# Redesigning an antibody Fv against a DUF2187 protein

The target is a DUF2187 domain-containing protein from Lactobacillaceae.

Target sequence: MAQISVGDRVKCQKNGNTDYDFYAKVEKIYENSAFVTITHYDLRDDINVAELQYRAVIALKKMKPAKPTAGEAKQLQAVSAAMLAE

Starting Fv, numbered sequentially along each chain: VH: EVQLLQSGAELVRPGALVKLSCKASGFTFTDYKIHWVKQRPEQGLEWFGWISVGDGVKIYDPKFQGKASITADTSSNTAYLQLSSLTSEDTAVYYCAGSDVRRWYMEYWGQGTSVTVSS VL: DVLMTQTPLSLPVSLGDQASISCRSSQSLVLKNGNHFLEWYLQKPGQSPKLLIYKLSNRASGVPDRFSGSGSGTDFTLKISRVEAEDLGVYYCFQTFEFPFTFGGGTKLEIK

Here is the predicted structure of the unmutated complex.
């Protein structure tokens, strides 16, 4: 099982927060979850992601280290890298 | 209409344990976070945790770790707050408050439950 | 923890006056795209708190337009253009940028 650390890029499984899987950066880690900032998401989640203000708390078991593939990067909505820093 | 109905006032002794309830109606319970907020007599508000009902994810203020246990029961649409090892510092009104899982701010509030810890 | 400092602690007003309540955070509450994580709540005497303003400047449902929120990344203001009796109570600012979420100490709006 890959260990998740602060600063990691992860793929998160959809849950009640979004309707589709998304990519994020880990900001804080808790016992069984992490606070993340969304980096790439399915455009059909645009309203959901805006409501979340680009941030979520996701169970660690529902994420894995990953970055978007080249194909995904073309199809997903990207959030600017500047927002990841704040 | 959205409602959060909290359990009745509690008068308890130091060292005891109390379990407060917060029953939700008028919305899909599993789409919500339930927050808990403490207000000591004549004092301000203090947020100390929430549960995301649909996936069971919880966050606690570290100061309440071990004091507070937040749970939810989807079969009864009820969130619970358990407070353990009660002291006079735990005498307060405890509010539950709801937000859609996609929002961080507390849109709906229960009426509060008064807990009095008396020796 | 993010410290939220409200001033004044008590604000005596006459009905019809403009009121201004200040809140300052110990760190920025804004993303570079302008998203703010700042709310205002009102607790009227004997009542639960109620959401007044969310995301810095958006009025919650049923909140009159005499209430307005504004600010920068660390300095925030709630204004009431014409105070009415129903506006009396304790106002709290609240940040949702970083866990644990934190309230300001409160500002009591009261008739002088």
């Amino acid at each position: 099982m890959a260990q998740i650390s602060v600063g990691d890029r992860v793929k998160c499984q959809k849950n009640g927060n979004t309707d589709y899987d998304f990519y994020a950066k880990v900001e804080k880690i808790y016992e069984n979850s992490a606070f993340v900032t969304i980096t790439h998401y399915d455009l059909r989640d645009d309203i959901n992601v805006a409501e979340l203000q680009y941030r979520a708390v996701i169970a660690l078991k529902k994420m894995k280290p990953a970055k978007p593939t080249a194909g995904e990067a073309k199809q997903l909505q990207a959030v600017s890298a500047a927002m990841l820093a704040e | 209409e959205v409602q959060l109905l909290q359990s009745g006032a509690e008068l308890v002794r130091p060292g005891a344990l109390v379990k407060l309830s917060c029953k939700a109606s008028g919305f899909t319970f599993t789409d919500y976070k339930i927050h808990w907020v403490k207000q000591r007599p004549e004092q301000g508000l203090e947020w100390f945790g929430w549960i995301s009902v649909g996936d069971g994810v919880k966050i606690y203020d570290p100061k309440f770790q071990g004091k507070a246990s937040i749970t939810a029961d989807t079969s009864s649409n009820t969130a619970y707050l358990q407070l353990s090892s009660l002291t006079s510092e735990d005498t307060a009104v405890y509010y539950c408050a709801g937000s859609d899982v996609r929002r961080w701010y507390m849109e709906y509030w229960g009426q509060g439950t008064s807990v009095t810890v008396s020796s | 923890d993010v410290l939220m400092t409200q001033t004044p602690l008590s604000l005596p007003v006459s009905l019809g006056d403009q009121a201004s309540i200040s809140c300052r955070s110990s760190q920025s509450l804004v993303l570079k795209n302008g998203n703010h994580f700042l709310e205002w709540y009102l607790q009227k005497p004997g009542q639960s708190p109620k959401l007044l303003i969310y995301k810095l400047s958006n009025r919650a449902s049923g909140v009159p337009d005499r209430f307005s929120g504004s600010g920068s990344g660390t300095d925030f203001t709630l204004k009431i253009s014409r105070v009415e009796a129903e506006d009396l109570g304790v106002y709290y600012c609240f940040q949702t940028f970083e866990f644990p979420f934190t309230f300001g100490g409160g500002t009591k709006l009261e008739i002088k």

All structures and binding effects described here come from computation, not experiment.

## Trial 1: VH Tyr105→Trp

Tyr105, in CDR-H3, only grazes the target's Glu51. Enlarging it to tryptophan is predicted to be neutral, so the starting design remains the parent sequence.

The new ring just brushes target Gln53. Nearby, VH Arg102 gains a salt bridge to target Glu51 but loses a hydrogen bond to the backbone of target Gly16. Position 105 seems too peripheral for extra bulk to matter.

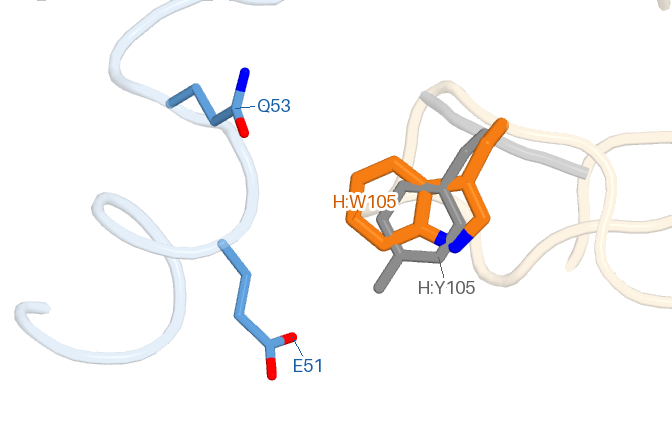
VH Tyr105→Trp, with the old side chain in gray, the new one in orange and target residues Glu51 and Gln53 in blue. Dashes in these pictures mark polar contacts in a single prediction; the description keeps to bonds found in a majority of the models.

## Trial 2: VH Ser52→Asp

Ser52 sits in CDR-H2 and has no lasting contact with the target. With aspartate here, the Fv is predicted to bind more tightly, and the change enters the parent sequence.

Asp52 forms a hydrogen bond with Asn17 in a target loop, while VL Lys32 picks up contact with target Met83. A carboxylate reaches farther than a serine hydroxyl and is a good acceptor for an asparagine amide, which likely explains the gain.

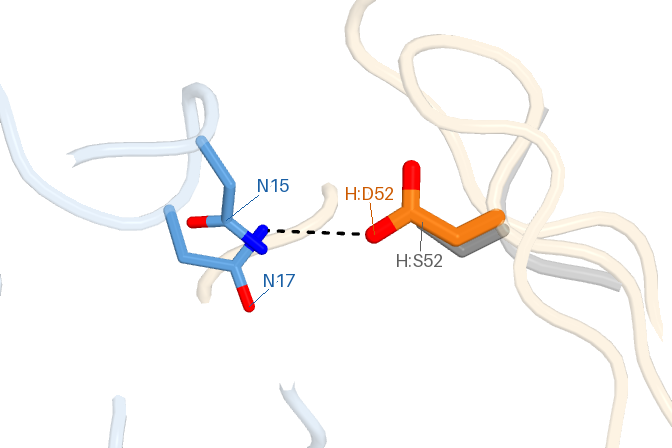
VH Ser52→Asp with target Asn15 and Asn17.

## Trial 3: VH Arg102→Tyr

Arg102, in CDR-H3, lies against target Asn17, Asn48 and Leu52. It hydrogen-bonds to Asn48, and its backbone pairs with that of Leu52. Tyrosine is predicted to be severely harmful and is not kept.

The modelled complex offers no reliable placement for Tyr102, so its contacts are unknown. A rigid ring probably cannot reproduce arginine's combination of a long, flexible stem and a tip rich in hydrogen-bond donors.

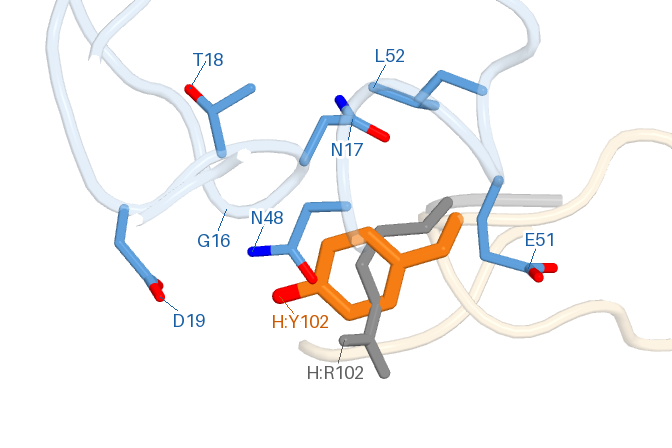
VH Arg102→Tyr with target residues including Asn17, Asn48, Glu51 and Leu52.

## Trial 4: VL Leu31→Gly

Leu31, in CDR-L1, makes only glancing contact with target Gln53, Met83, Leu84 and Ala85. Removing its side chain is predicted to be beneficial, and Gly31 joins the parent sequence.

Glycine has no steady contact of its own, but its surroundings shift. VL Asn33 moves from target Met83 to Tyr54, VL His36 loses a backbone hydrogen bond to target Gln53, and VH Trp104 stops packing against target Leu52, though it still hydrogen-bonds to that backbone. These exchanges do not clearly explain the gain. Glycine may let the loop settle into a more comfortable shape.

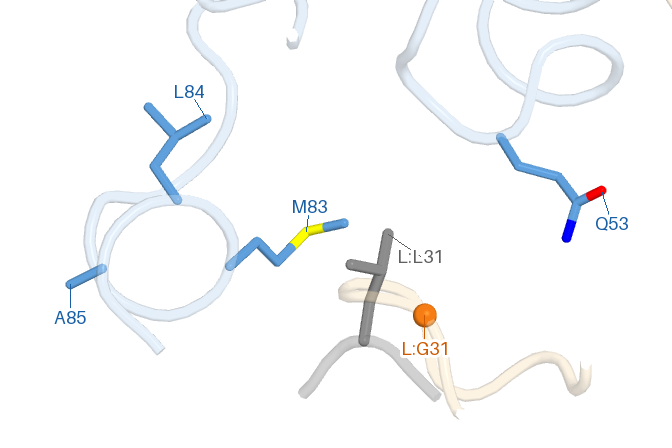
VL Leu31→Gly with target Gln53, Met83, Leu84 and Ala85.

## Trial 5: VL Val30→Leu

Next door in CDR-L1, Val30 does not consistently touch the target. Leucine is predicted to be harmless but no better, so valine stays.

Leu30 also stays clear of the target, although VL Asn35 gains a hydrogen bond to target Gln53. Exchanging similar hydrophobic residues away from the contact surface apparently matters little.

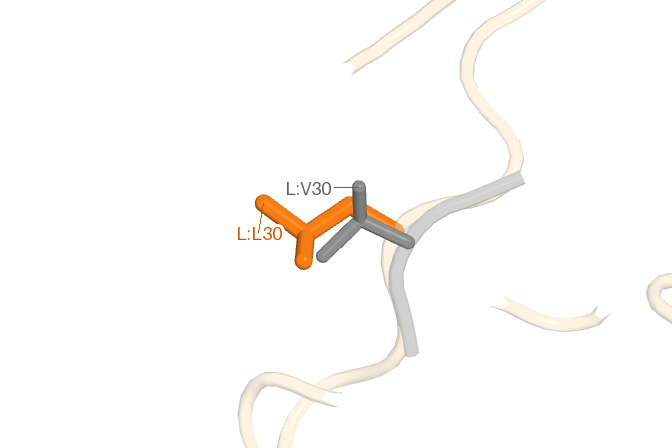
VL Val30→Leu, with no target residue near enough to be drawn.

## Trial 6: VL Phe99→Tyr

Phe99, in CDR-L3, rests on Phe35 and Val57 in the target's strands. Adding a hydroxyl to its ring is predicted to be strongly deleterious, and the parent sequence keeps phenylalanine.

Tyr99 retains both partners and also reaches target Tyr30, so the contacts alone do not account for the loss. One possibility is that the hydroxyl is buried in a hydrophobic patch, giving up water without finding a hydrogen-bond partner.

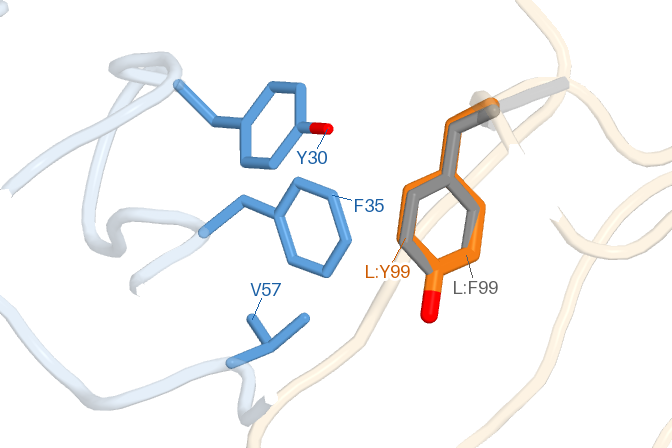
VL Phe99→Tyr with target Tyr30, Phe35 and Val57.

## Trial 7: VH Val101→Ser

In the parent sequence, Val101 of CDR-H3 leans against target Asn17. The serine variant is predicted to bind more weakly and is set aside.

Ser101 trades that packing for a hydrogen bond to Asn17. The bond may be worth little because water can satisfy both groups, whereas valine's branched side chain covers surface and may steady the loop. A polar target residue does not always need a polar neighbor.

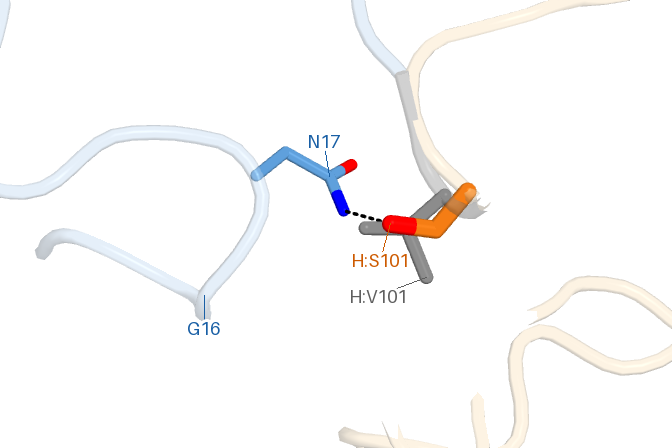
VH Val101→Ser with target Gly16 and Asn17.

## Trial 8: VL Phe37→Glu

The ring of Phe37, in CDR-L1, lies against target Gln53 and Arg55. Glutamate is predicted to be neutral, leaving the parent sequence unchanged.

Glu37 hydrogen-bonds to Gln53, and it both packs against Arg55 and forms a salt bridge with it. Target Gln53 also gains a hydrogen bond from VL Asn35 and contact with VL Lys55. These gains plausibly just offset the lost aromatic surface and the cost of pulling a charge out of water.

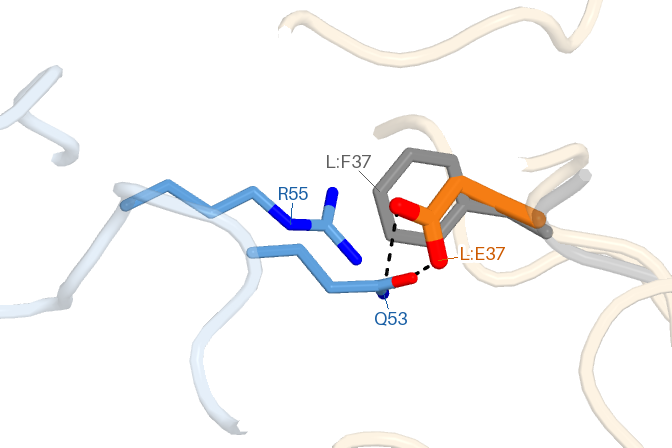
VL Phe37→Glu with target Gln53 and Arg55.

## Trial 9: VH Arg102→Met

Arg102 still spans target Asn17, Asn48 and Leu52, with hydrogen bonds to Asn48 and the Leu52 backbone. With methionine in its place, the Fv is predicted to bind far more weakly, so arginine stays.

Met102 touches only Asn48, and the hydrogen bonds disappear, including the one between backbones. Length and flexibility appear insufficient. Together with the tyrosine result, this suggests that arginine's charged tip helps seat this stretch of CDR-H3.

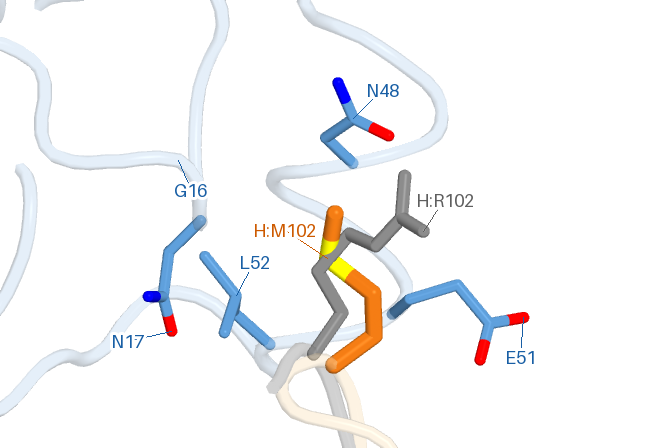
VH Arg102→Met with target residues including Asn17, Asn48 and Leu52.

## Trial 10: VH Trp104→Ile

Trp104, in CDR-H3, covers the target strand at Arg55, Ala56 and Val57 and hydrogen-bonds to the backbone of target Leu52. Isoleucine is predicted to be very harmful and is dropped.

Where Ile104 would sit cannot be modelled with confidence. It lacks both the broad face of the indole ring and its NH donor, so hydrophobicity alone is probably not enough.

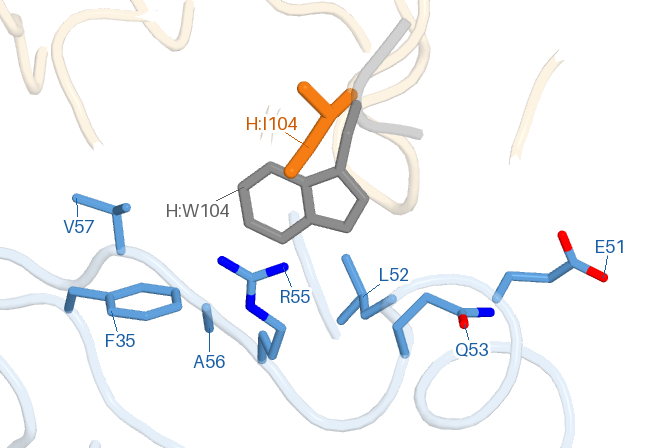
VH Trp104→Ile with target residues including Leu52, Arg55, Ala56 and Val57.

## Trial 11: VL Lys32→Ile

Lys32, in CDR-L1, rests against Met83 near the target's C-terminus. Isoleucine is predicted to be helpful, and the parent sequence now carries it alongside VH Asp52 and VL Gly31.

Ile32 keeps Met83 and adds target Tyr54. A branched, nonpolar side chain likely suits the methionine and the aromatic ring better than lysine does, with no charge to accommodate.

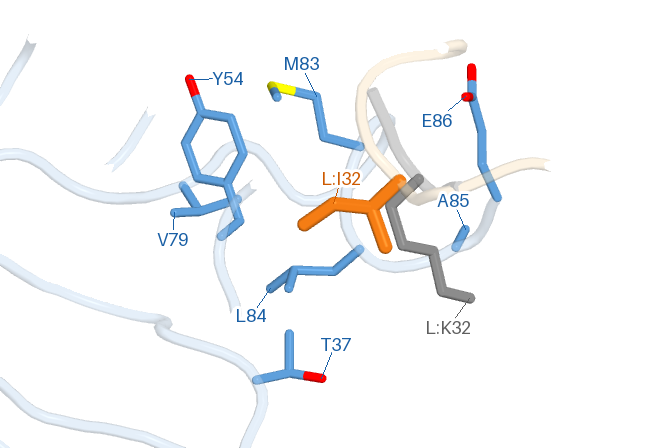
VL Lys32→Ile with target residues including Tyr54, Val79 and Met83.

## Trial 12: VL Phe97→Tyr

Phe97, in CDR-L3, hydrogen-bonds to target Arg55 through its backbone. The prediction for tyrosine is essentially no change, so phenylalanine remains.

Tyr97 makes the same bond. Because the contact runs through the main chain, an extra hydroxyl on the ring presumably has little influence, in contrast to VL position 99.

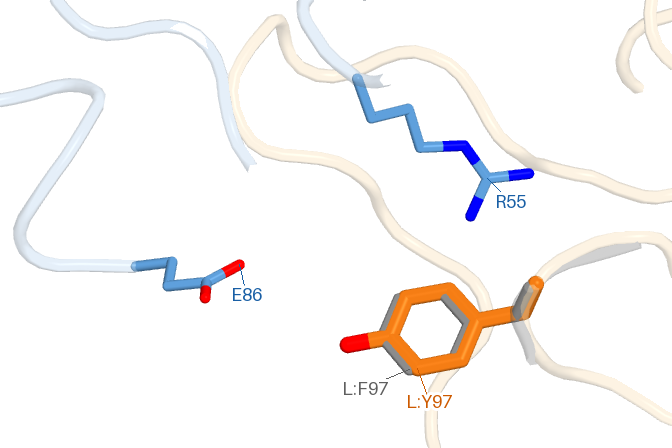
VL Phe97→Tyr with target Arg55 and Glu86.

## Trial 13: VH Trp104→Gln

In the current parent sequence, Trp104 again packs against target Leu52, as well as Arg55, Ala56 and Val57, and keeps its hydrogen bond to the Leu52 backbone. Glutamine is predicted to be deleterious and is not adopted.

Gln104 makes no persistent contact. VL Thr96 loses its backbone hydrogen bond to target Arg55, while VL Asn35 gains a hydrogen bond to target Gln53. Glutamine can donate a hydrogen bond, but it seems to lack the flat surface needed to hold that donor in place.

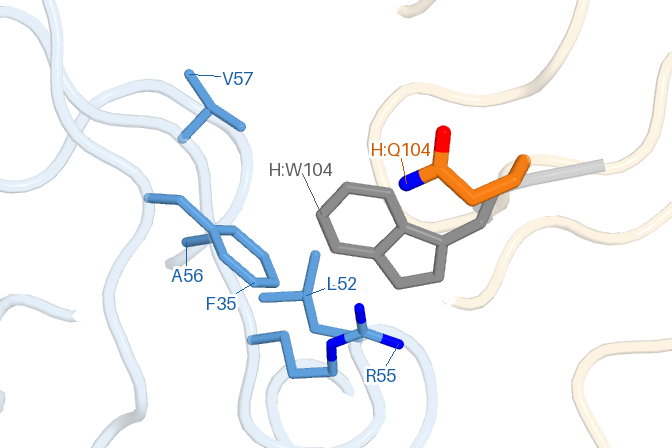
VH Trp104→Gln with target Phe35, Leu52, Arg55, Ala56 and Val57.

## Trial 14: VH Tyr105→Phe

Tyr105 now has no stable contact with the target. Removing its hydroxyl is predicted to be neutral, and the parent sequence stands.

Phe105 is equally uninvolved. As with tryptophan, the choice of aromatic ring seems unimportant at the edge of the interface.

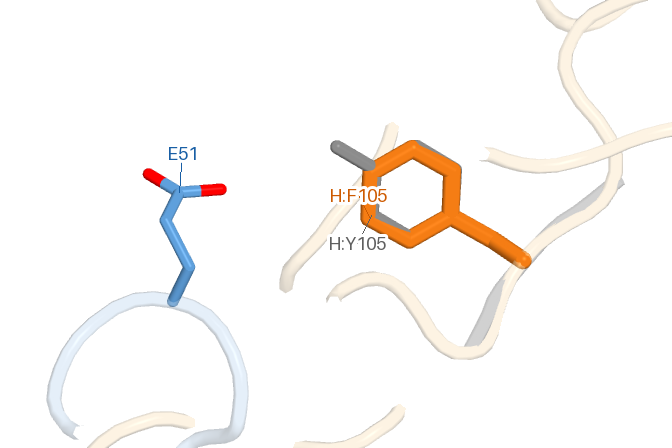
VH Tyr105→Phe with target Glu51.

## Trial 15: VH Trp104→Phe

Trp104 bridges target Leu52 and the strand from Arg55 to Val57, hydrogen-bonding to the Leu52 backbone. The phenylalanine variant is predicted to bind more weakly, so tryptophan is retained.

Phe104 reaches only Arg55 and loses the hydrogen bond. Taken together, isoleucine, glutamine and phenylalanine suggest that this site needs both a wide ring and a donor, which tryptophan supplies at once.

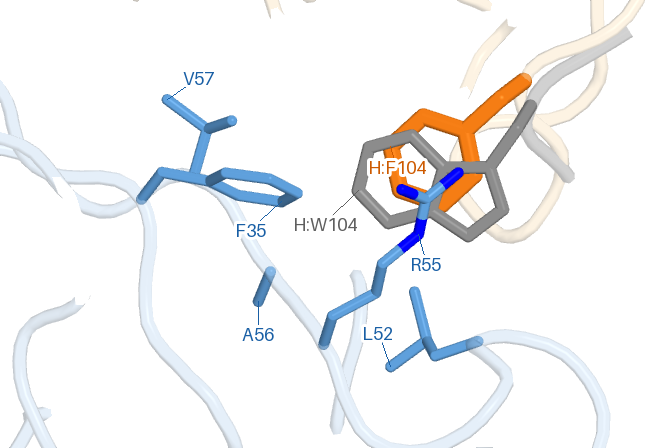
VH Trp104→Phe with target Phe35, Leu52, Arg55, Ala56 and Val57.

## The resulting design

The best design combines VH Ser52→Asp, VL Leu31→Gly and VL Lys32→Ile. It is predicted to bind much more tightly than the starting Fv, and its interface is modelled with confidence.

Final sequence: VH: EVQLLQSGAELVRPGALVKLSCKASGFTFTDYKIHWVKQRPEQGLEWFGWIDVGDGVKIYDPKFQGKASITADTSSNTAYLQLSSLTSEDTAVYYCAGSDVRRWYMEYWGQGTSVTVSS VL: DVLMTQTPLSLPVSLGDQASISCRSSQSLVGINGNHFLEWYLQKPGQSPKLLIYKLSNRASGVPDRFSGSGSGTDFTLKISRVEAEDLGVYYCFQTFEFPFTFGGGTKLEIK

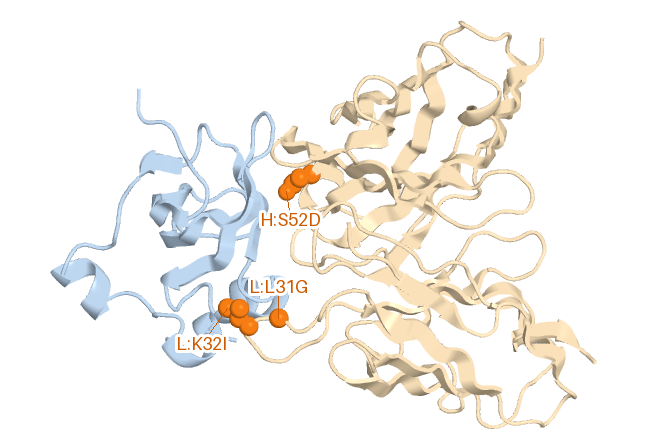
The final complex, with the target in pale blue, the Fv in pale orange and side chains that differ from the start as orange spheres.

## What this target wants from a binder

The predictions favor an interface anchored by VH Arg102 against target Asn17, Asn48 and Leu52, VH Trp104 across target Leu52 and Arg55 to Val57, and VL Phe99 on target Phe35 and Val57. Every replacement tried at these positions is predicted to be harmful, so they argue against losing arginine's charged tip, replacing the indole or adding a hydroxyl at VL 99.

Around that core, they favor an acceptor at VH 52 and valine over serine at VH 101, both facing target Asn17. In CDR-L1, they favor glycine at VL 31 and a hydrophobic residue at VL 32 against target Tyr54 and Met83. Untested contacts also persist from start to finish, including VH Asp55 with target Asn15, VH Arg103 with target Glu51, and VH Trp50 and Ile59 with target Val57.

VH 105, VL 30 and VL 97 tolerate the conservative changes tried, and VL 37 accepts either phenylalanine or glutamate, but none offers a predicted gain. Avoid giving up close packing merely to add a polar bond, a trade that is predicted here to break even at best.